# Mutating a nanobody against an MSMEG_0570 family protein

The target was an MSMEG_0570 family nitrogen starvation response protein from Burkholderiales.

Target sequence: MPVTHFRVRWPDGEEADCYSPSSVVTGFFTPGEAYALADFVARSREALGLASERVRAKYGYACSAAMDQLAQIEDRAGRFGDVPEAAVTVIGFR

Starting nanobody, numbered sequentially along the chain: QVQLVESGGGLVQAGGSLRLSCAASGSTLSTRSVGWYRQAPGKQRELVAAIFSTGNTIYADSVKGRFTLSRDNAKNTVYLQMNSLKPEDTAVYYCNVDFNDDYWGQGTQVTVSS

Every structure and outcome here was predicted by computer, and none was measured in the laboratory.

Mutant 1. Phe52→Leu changed a residue in the nanobody's CDR2 loop whose ring lay against the target's Phe28 and Glu46. The mutant ranked lower than the starting design. It could not be placed reliably on the target, perhaps because leucine, though hydrophobic, lacks the flat face that suited Phe28.

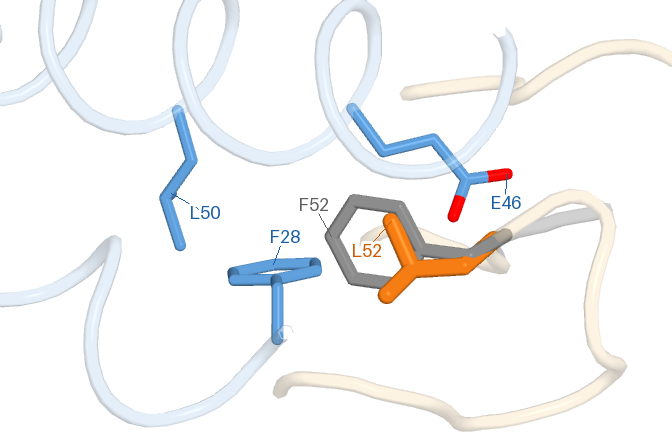
Phe52→Leu overlaid on the earlier pose near target Phe28, Glu46 and Leu50, with the old side chain gray, the new one orange and target residues blue. In every panel, a dashed line is a polar contact in that particular model; the discussion ignores those that don't recur across predictions.

Mutant 2. Ser33→Tyr in CDR1 and Ser53→Asp in CDR2 replaced two serines that hydrogen-bonded to the target's Glu46. The pair was expected to make a weaker binder. No dependable complex emerged. Tyrosine may have crowded the site, or aspartate may have repelled the glutamate, but their effects could not be separated.

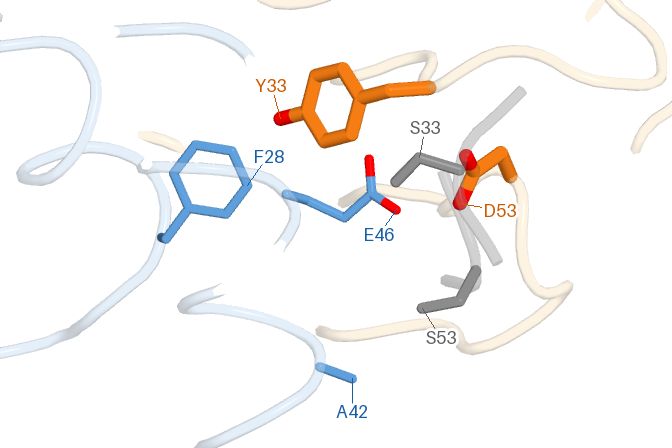
Ser33→Tyr and Ser53→Asp with target Phe28, Ala42 and Glu46.

Mutant 3. Phe52→Val removed the ring beside the target's Phe28 and Glu46, while Ile58→Leu reshaped a CDR2 side chain touching the target's Leu50. This mutant ranked lower, and its position on the target was uncertain. Either mutation could have loosened the hydrophobic fit.

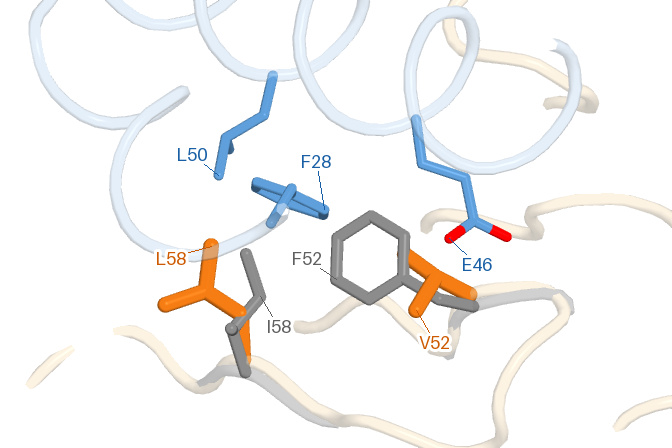
Phe52→Val and Ile58→Leu overlaid on the earlier pose, with target Phe28, Glu46 and Leu50.

Mutant 4. Ile58→Leu was made alone, at the contact with the target's Leu50. A weaker binder was predicted, so the starting design remained the running best. There was no trustworthy pose to inspect. Since the two residues are isomers, the position of the branch probably mattered.

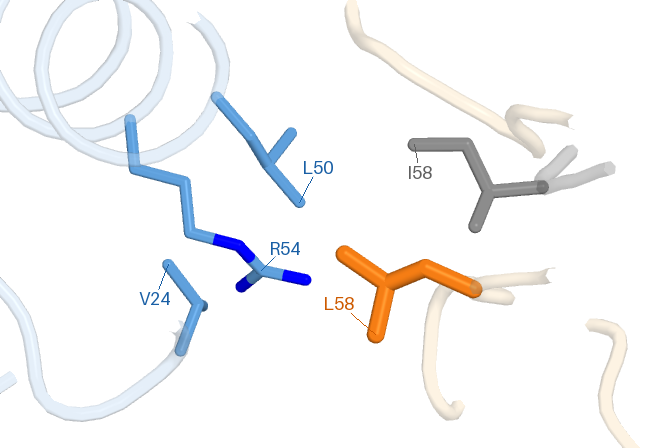
Ile58→Leu with target Val24, Leu50 and Arg54.

Mutant 5. Asn56→Met changed a CDR2 residue that had no consistent contact with the target. It ranked higher and became the running best. Met56 rested against the target's Phe28, the binder's Phe52 gained contact with the target's Leu50, and the binder's Ser33 traded its hydrogen bond to target Glu46 for packing. A flexible, nonpolar side chain probably covered the aromatic ring better than a short amide could.

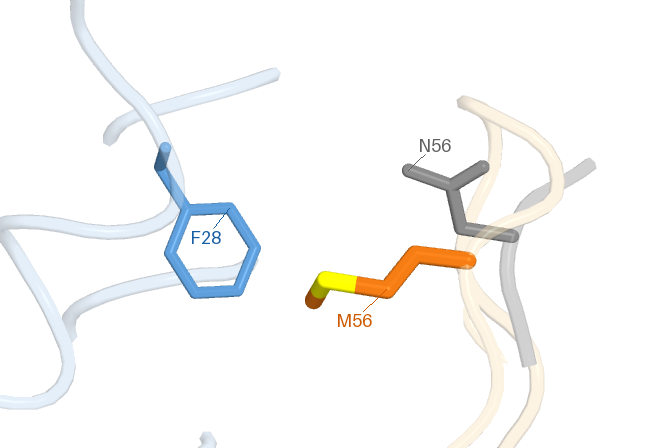
Asn56→Met with target Phe28.

Mutant 6. Phe99→Trp enlarged a CDR3 ring that sat against the target's Gly49, Leu50 and Glu53. The mutant ranked below the running best. Tryptophan touched the same three residues, so the contacts did not explain the drop.

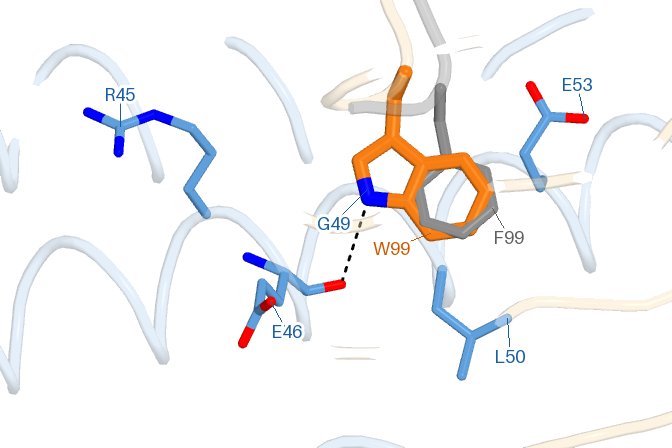
Phe99→Trp with target Arg45, Glu46, Gly49, Leu50 and Glu53.

Mutant 7. Thr31→Ile changed a CDR1 residue with no lasting target contact, and Thr54→Ile a CDR2 residue that only grazed the target's Glu46. The mutant was expected to be a stronger binder, and both mutations were carried forward. Ile31 still made no regular contact, whereas Ile54 nestled against the target's Phe28 and Arg43. The binder's Ser33 returned from packing to hydrogen bonding with target Glu46, and its framework Leu47 lost contact with target Glu53. The contacts pointed to position 54, though this pair alone could not settle the credit.

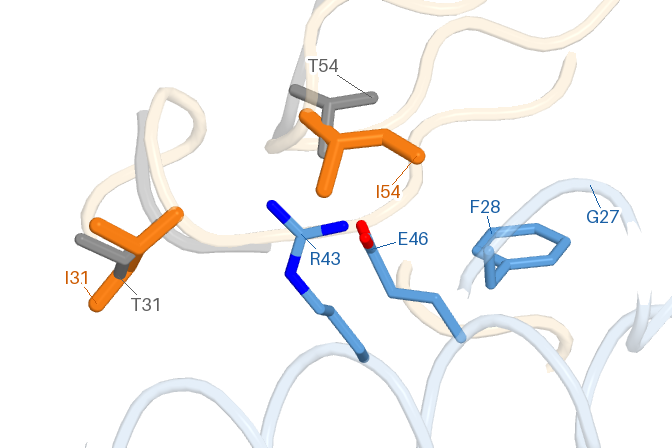
Thr31→Ile and Thr54→Ile with target Gly27, Phe28, Arg43 and Glu46.

Mutant 8. Ile54→Thr reversed the mutation beside the target's Phe28 and Arg43, leaving Ile31 in place. The reversion ranked lower. Threonine only brushed the target's Arg43 and Glu46. This isolated a contribution from Ile54, probably through nonpolar contact with the ring and the hydrocarbon stem of the arginine.

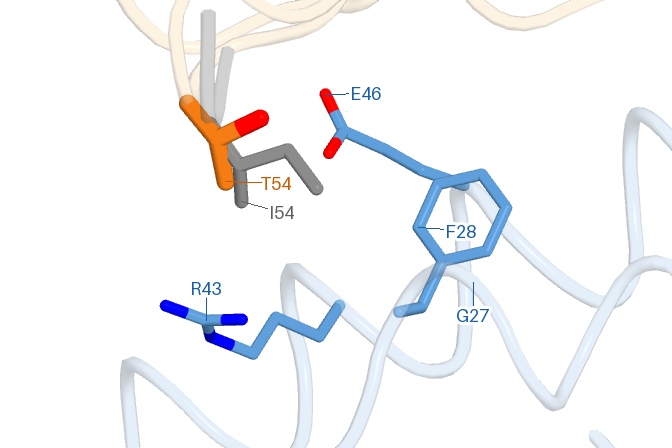
Ile54→Thr with target Gly27, Phe28, Arg43 and Glu46.

Mutant 9. Phe52→Asn replaced the ring touching the target's Phe28, Glu46 and Leu50, and Ile54→Arg replaced the side chain touching its Phe28 and Arg43. The result was expected to be a much weaker binder. The model found no convincing arrangement. Two hydrophobic contacts had turned polar at once, and the new arginine may also have been repelled by the target's Arg43.

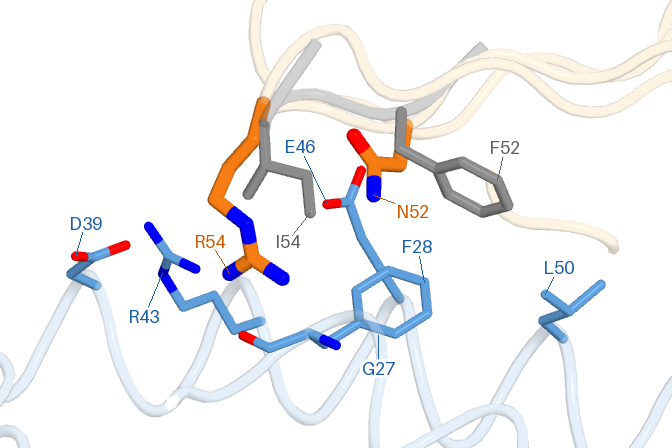
Phe52→Asn and Ile54→Arg overlaid on the earlier pose, with target Gly27, Phe28, Asp39, Arg43, Glu46 and Leu50.

Mutant 10. Ser53→Arg changed a residue that hydrogen-bonded to the target's Glu46 through both backbone and side chain. The ranking was essentially unchanged, and the running best kept serine. Arg53 retained the backbone bond, formed a salt bridge with the target's Asp39 and touched its Ala42, but came close to its positively charged Arg43. The serine's side-chain bond disappeared, as did a backbone bond from the binder's Ser33 to target Glu46. Gains and losses seem to have cancelled.

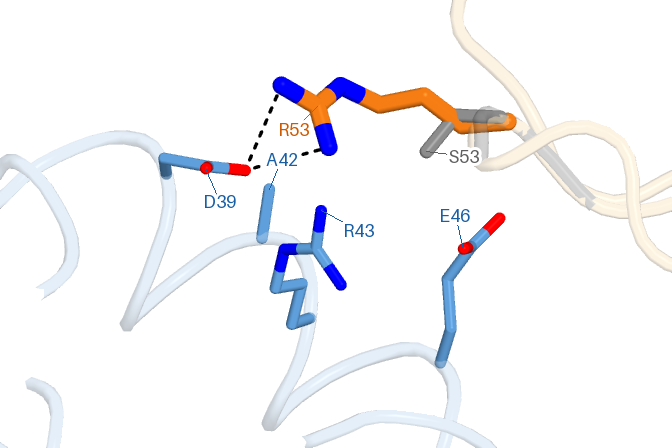
Ser53→Arg with target Asp39, Ala42, Arg43 and Glu46.

Mutant 11. Ser53→Asn altered a hydrogen-bond partner of the target's Glu46, and Phe99→Gly removed the ring covering its Gly49, Leu50 and Glu53. This mutant ranked far lower. It had no reliable pose. Losing an entire ring was a plausible cause, but the asparagine could also have contributed.

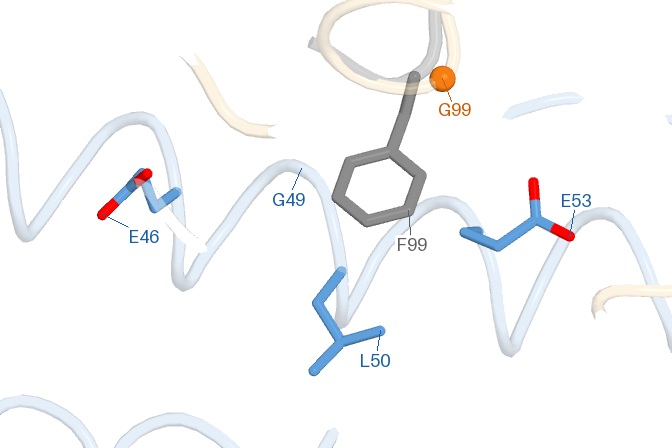
Phe99→Gly overlaid on the earlier pose, with target Glu46, Gly49, Leu50 and Glu53.

Mutant 12. Phe99→Ser changed only the ring over the target's Gly49, Leu50 and Glu53. A far weaker binder was predicted, with no well-defined complex. Glycine has no side chain and leaves a flat spot on a helix, which a ring can cover and a small polar serine probably could not.

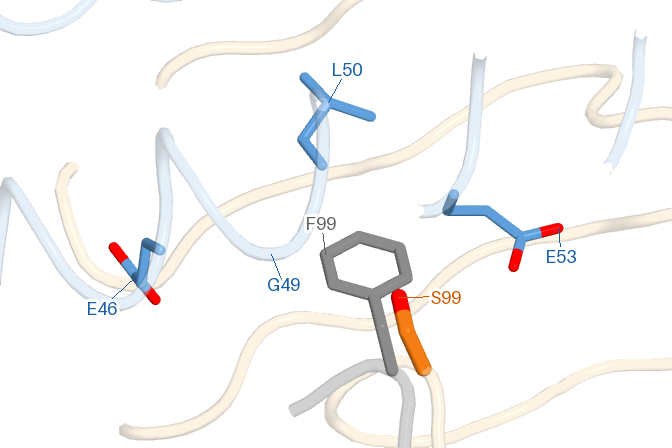
Phe99→Ser with target Glu46, Gly49, Leu50 and Glu53.

Mutant 13. Ser33→Ala removed the hydroxyl from a residue whose side chain and backbone both hydrogen-bonded to the target's Glu46. It ranked higher, making a new running best. Ala33 simply packed against that glutamate. The binder's Leu47 regained contact with target Glu53, and its CDR3 Asp98 settled against target Arg45, although near the like charge of target Glu46. With the binder's Ser53 already bonding to the glutamate, a snug methyl group may have been worth more than another polar partner.

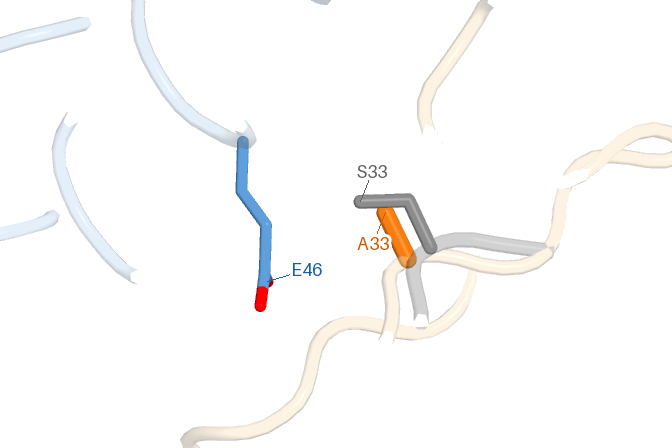
Ser33→Ala with target Glu46.

Mutant 14. Ser53→Ala made the same substitution at the other serine bonded to the target's Glu46. Here the expectation was a weaker binder. The backbone bond survived, but the side-chain bond was lost, along with the packing of binder Asp98 against target Arg45. This hydroxyl apparently mattered, and alanine offered none of the compensating contacts that arginine had.

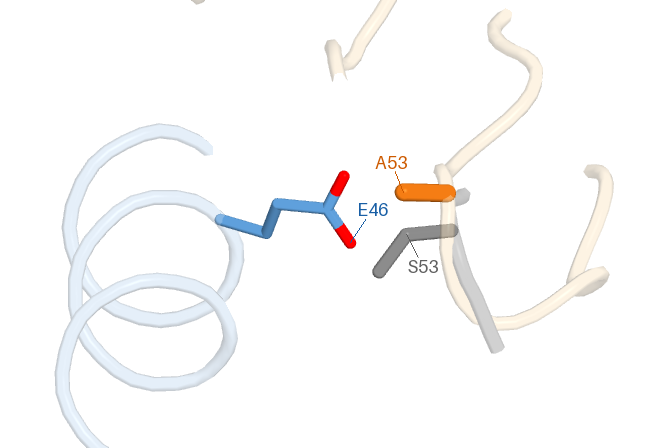
Ser53→Ala with target Glu46.

Mutant 15. Phe52→Trp and Phe99→Trp enlarged two rings, the first against the target's Phe28, Glu46 and Leu50, the second against its Gly49, Leu50 and Glu53. Together they ranked far below the running best. The complex could not be modelled with confidence. Two bulky rings may have crowded the shared leucine, but Trp52 was never tried alone.

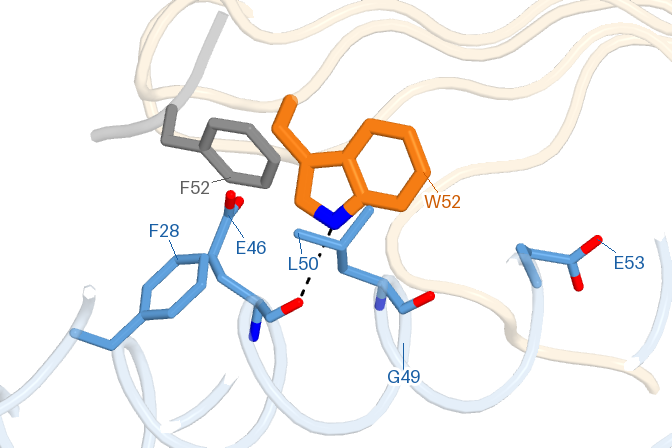
Phe52→Trp with target Phe28, Glu46, Gly49, Leu50 and Glu53.

Mutant 16. Ile54→Val trimmed one carbon from the side chain touching the target's Phe28 and Arg43. The mutant was expected to bind more weakly. Valine kept contact with the arginine but lost the ring, while the binder's Ala33 gained a backbone bond to target Glu46. As with threonine, the shorter side chain probably filled the space less well.

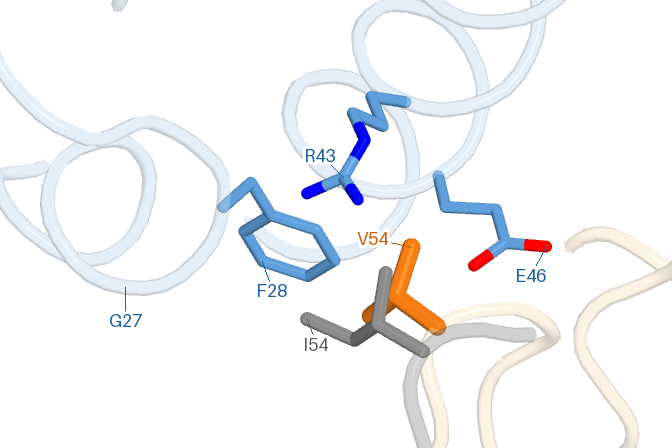
Ile54→Val with target Gly27, Phe28, Arg43 and Glu46.

Mutant 17. Ser53→Gln lengthened a partner of the target's Glu46, and Met56→Val shortened the residue lying against its Phe28. The pair ranked much lower. Gln53 kept only the backbone bond, Val56 merely skimmed the target's Gly27 and Phe28, and the binder's Asp98 lost its contacts with target Arg45 and Glu46. Both the missing hydroxyl and the shorter reach could have contributed.

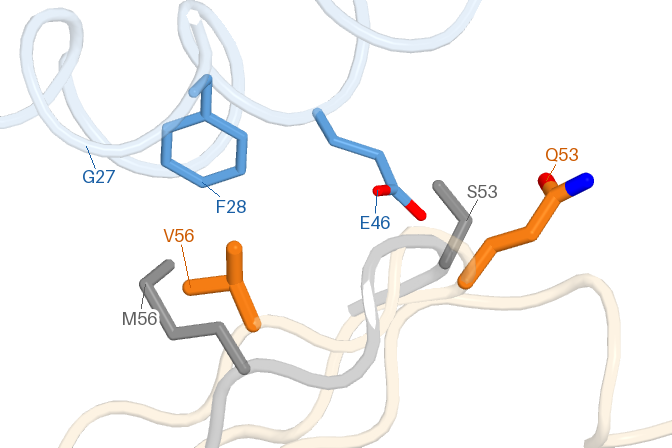
Ser53→Gln and Met56→Val with target Gly27, Phe28 and Glu46.

Mutant 18. Arg32→Ala removed a CDR1 positive charge near the target's Arg45, and Ile54→Val again shortened the side chain against its Phe28 and Arg43. This combination ranked lower. Ala32 made only a glancing contact with target Glu46, and this time Val54 touched both of isoleucine's partners, so lost contact with Phe28 could not be the whole explanation for valine. Removing the like charge did not rescue the mutant, and its effect alone remained unknown.

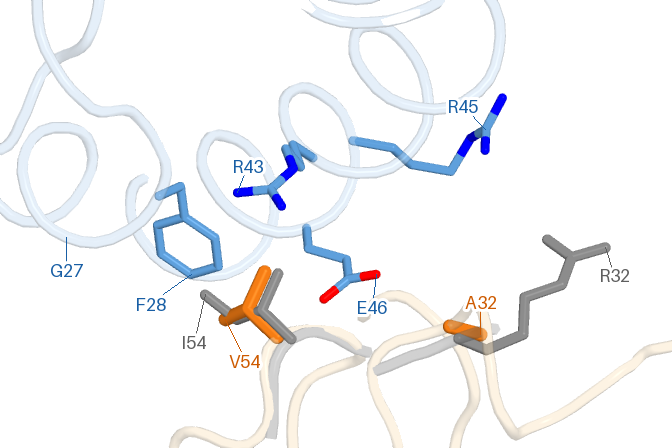
Arg32→Ala and Ile54→Val with target Gly27, Phe28, Arg43, Arg45 and Glu46.

Mutant 19. Phe99→Tyr added a hydroxyl to the ring over the target's Gly49, Leu50 and Glu53. It was expected to be a weaker binder than the running best. Tyr99 hydrogen-bonded to the backbone of the target's Glu46 and Leu50 and lay against those residues and Gly49, but no longer touched Glu53. The binder's framework Tyr37 lost its hydrogen bond and packing with target Glu53, and its Asp98 stopped packing against target Arg45. The new bonds may have come at the cost of shifting the surrounding interface.

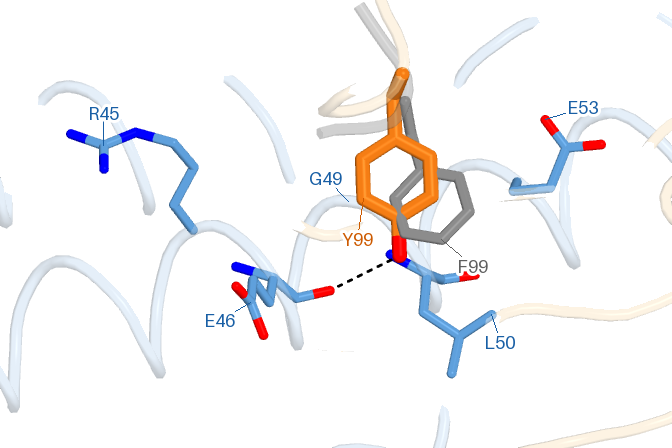
Phe99→Tyr with target Arg45, Glu46, Gly49, Leu50 and Glu53.

The overall best was mutant 13, carrying Thr31→Ile, Ser33→Ala, Thr54→Ile and Asn56→Met. It ranked far higher than the starting design, and its interface was predicted with confidence.

Final sequence: QVQLVESGGGLVQAGGSLRLSCAASGSTLSIRAVGWYRQAPGKQRELVAAIFSIGMTIYADSVKGRFTLSRDNAKNTVYLQMNSLKPEDTAVYYCNVDFNDDYWGQGTQVTVSS

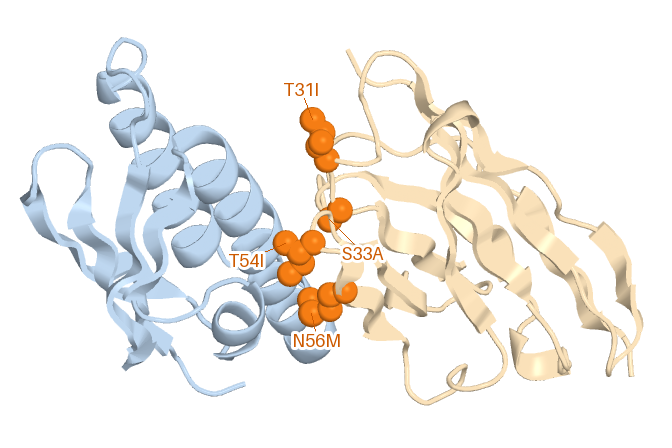
The final complex, with the target pale blue, the binder pale orange and side chains that differ from the start as orange spheres.

Against this largely helical site, the predictions favored closely fitted hydrophobic side chains. The binder's Phe52, Ile54 and Met56 gathered around the target's Phe28, Ile58 met its Leu50, and Phe99 covered its Gly49, Leu50 and Glu53, with framework Tyr37 and Leu47 also meeting that glutamate. Beside the target's Glu46, they favored a small nonpolar alanine at binder position 33 and a hydrogen-bonding serine at 53, where arginine was tolerated without gain.

The predictions argued against leucine at binder positions 52 or 58, shorter side chains at 54, alanine at 53, and serine, tyrosine or tryptophan in place of Phe99. Size and shape appeared to matter even between similar residues, and a new hydrogen bond or salt bridge did not by itself raise a design's rank.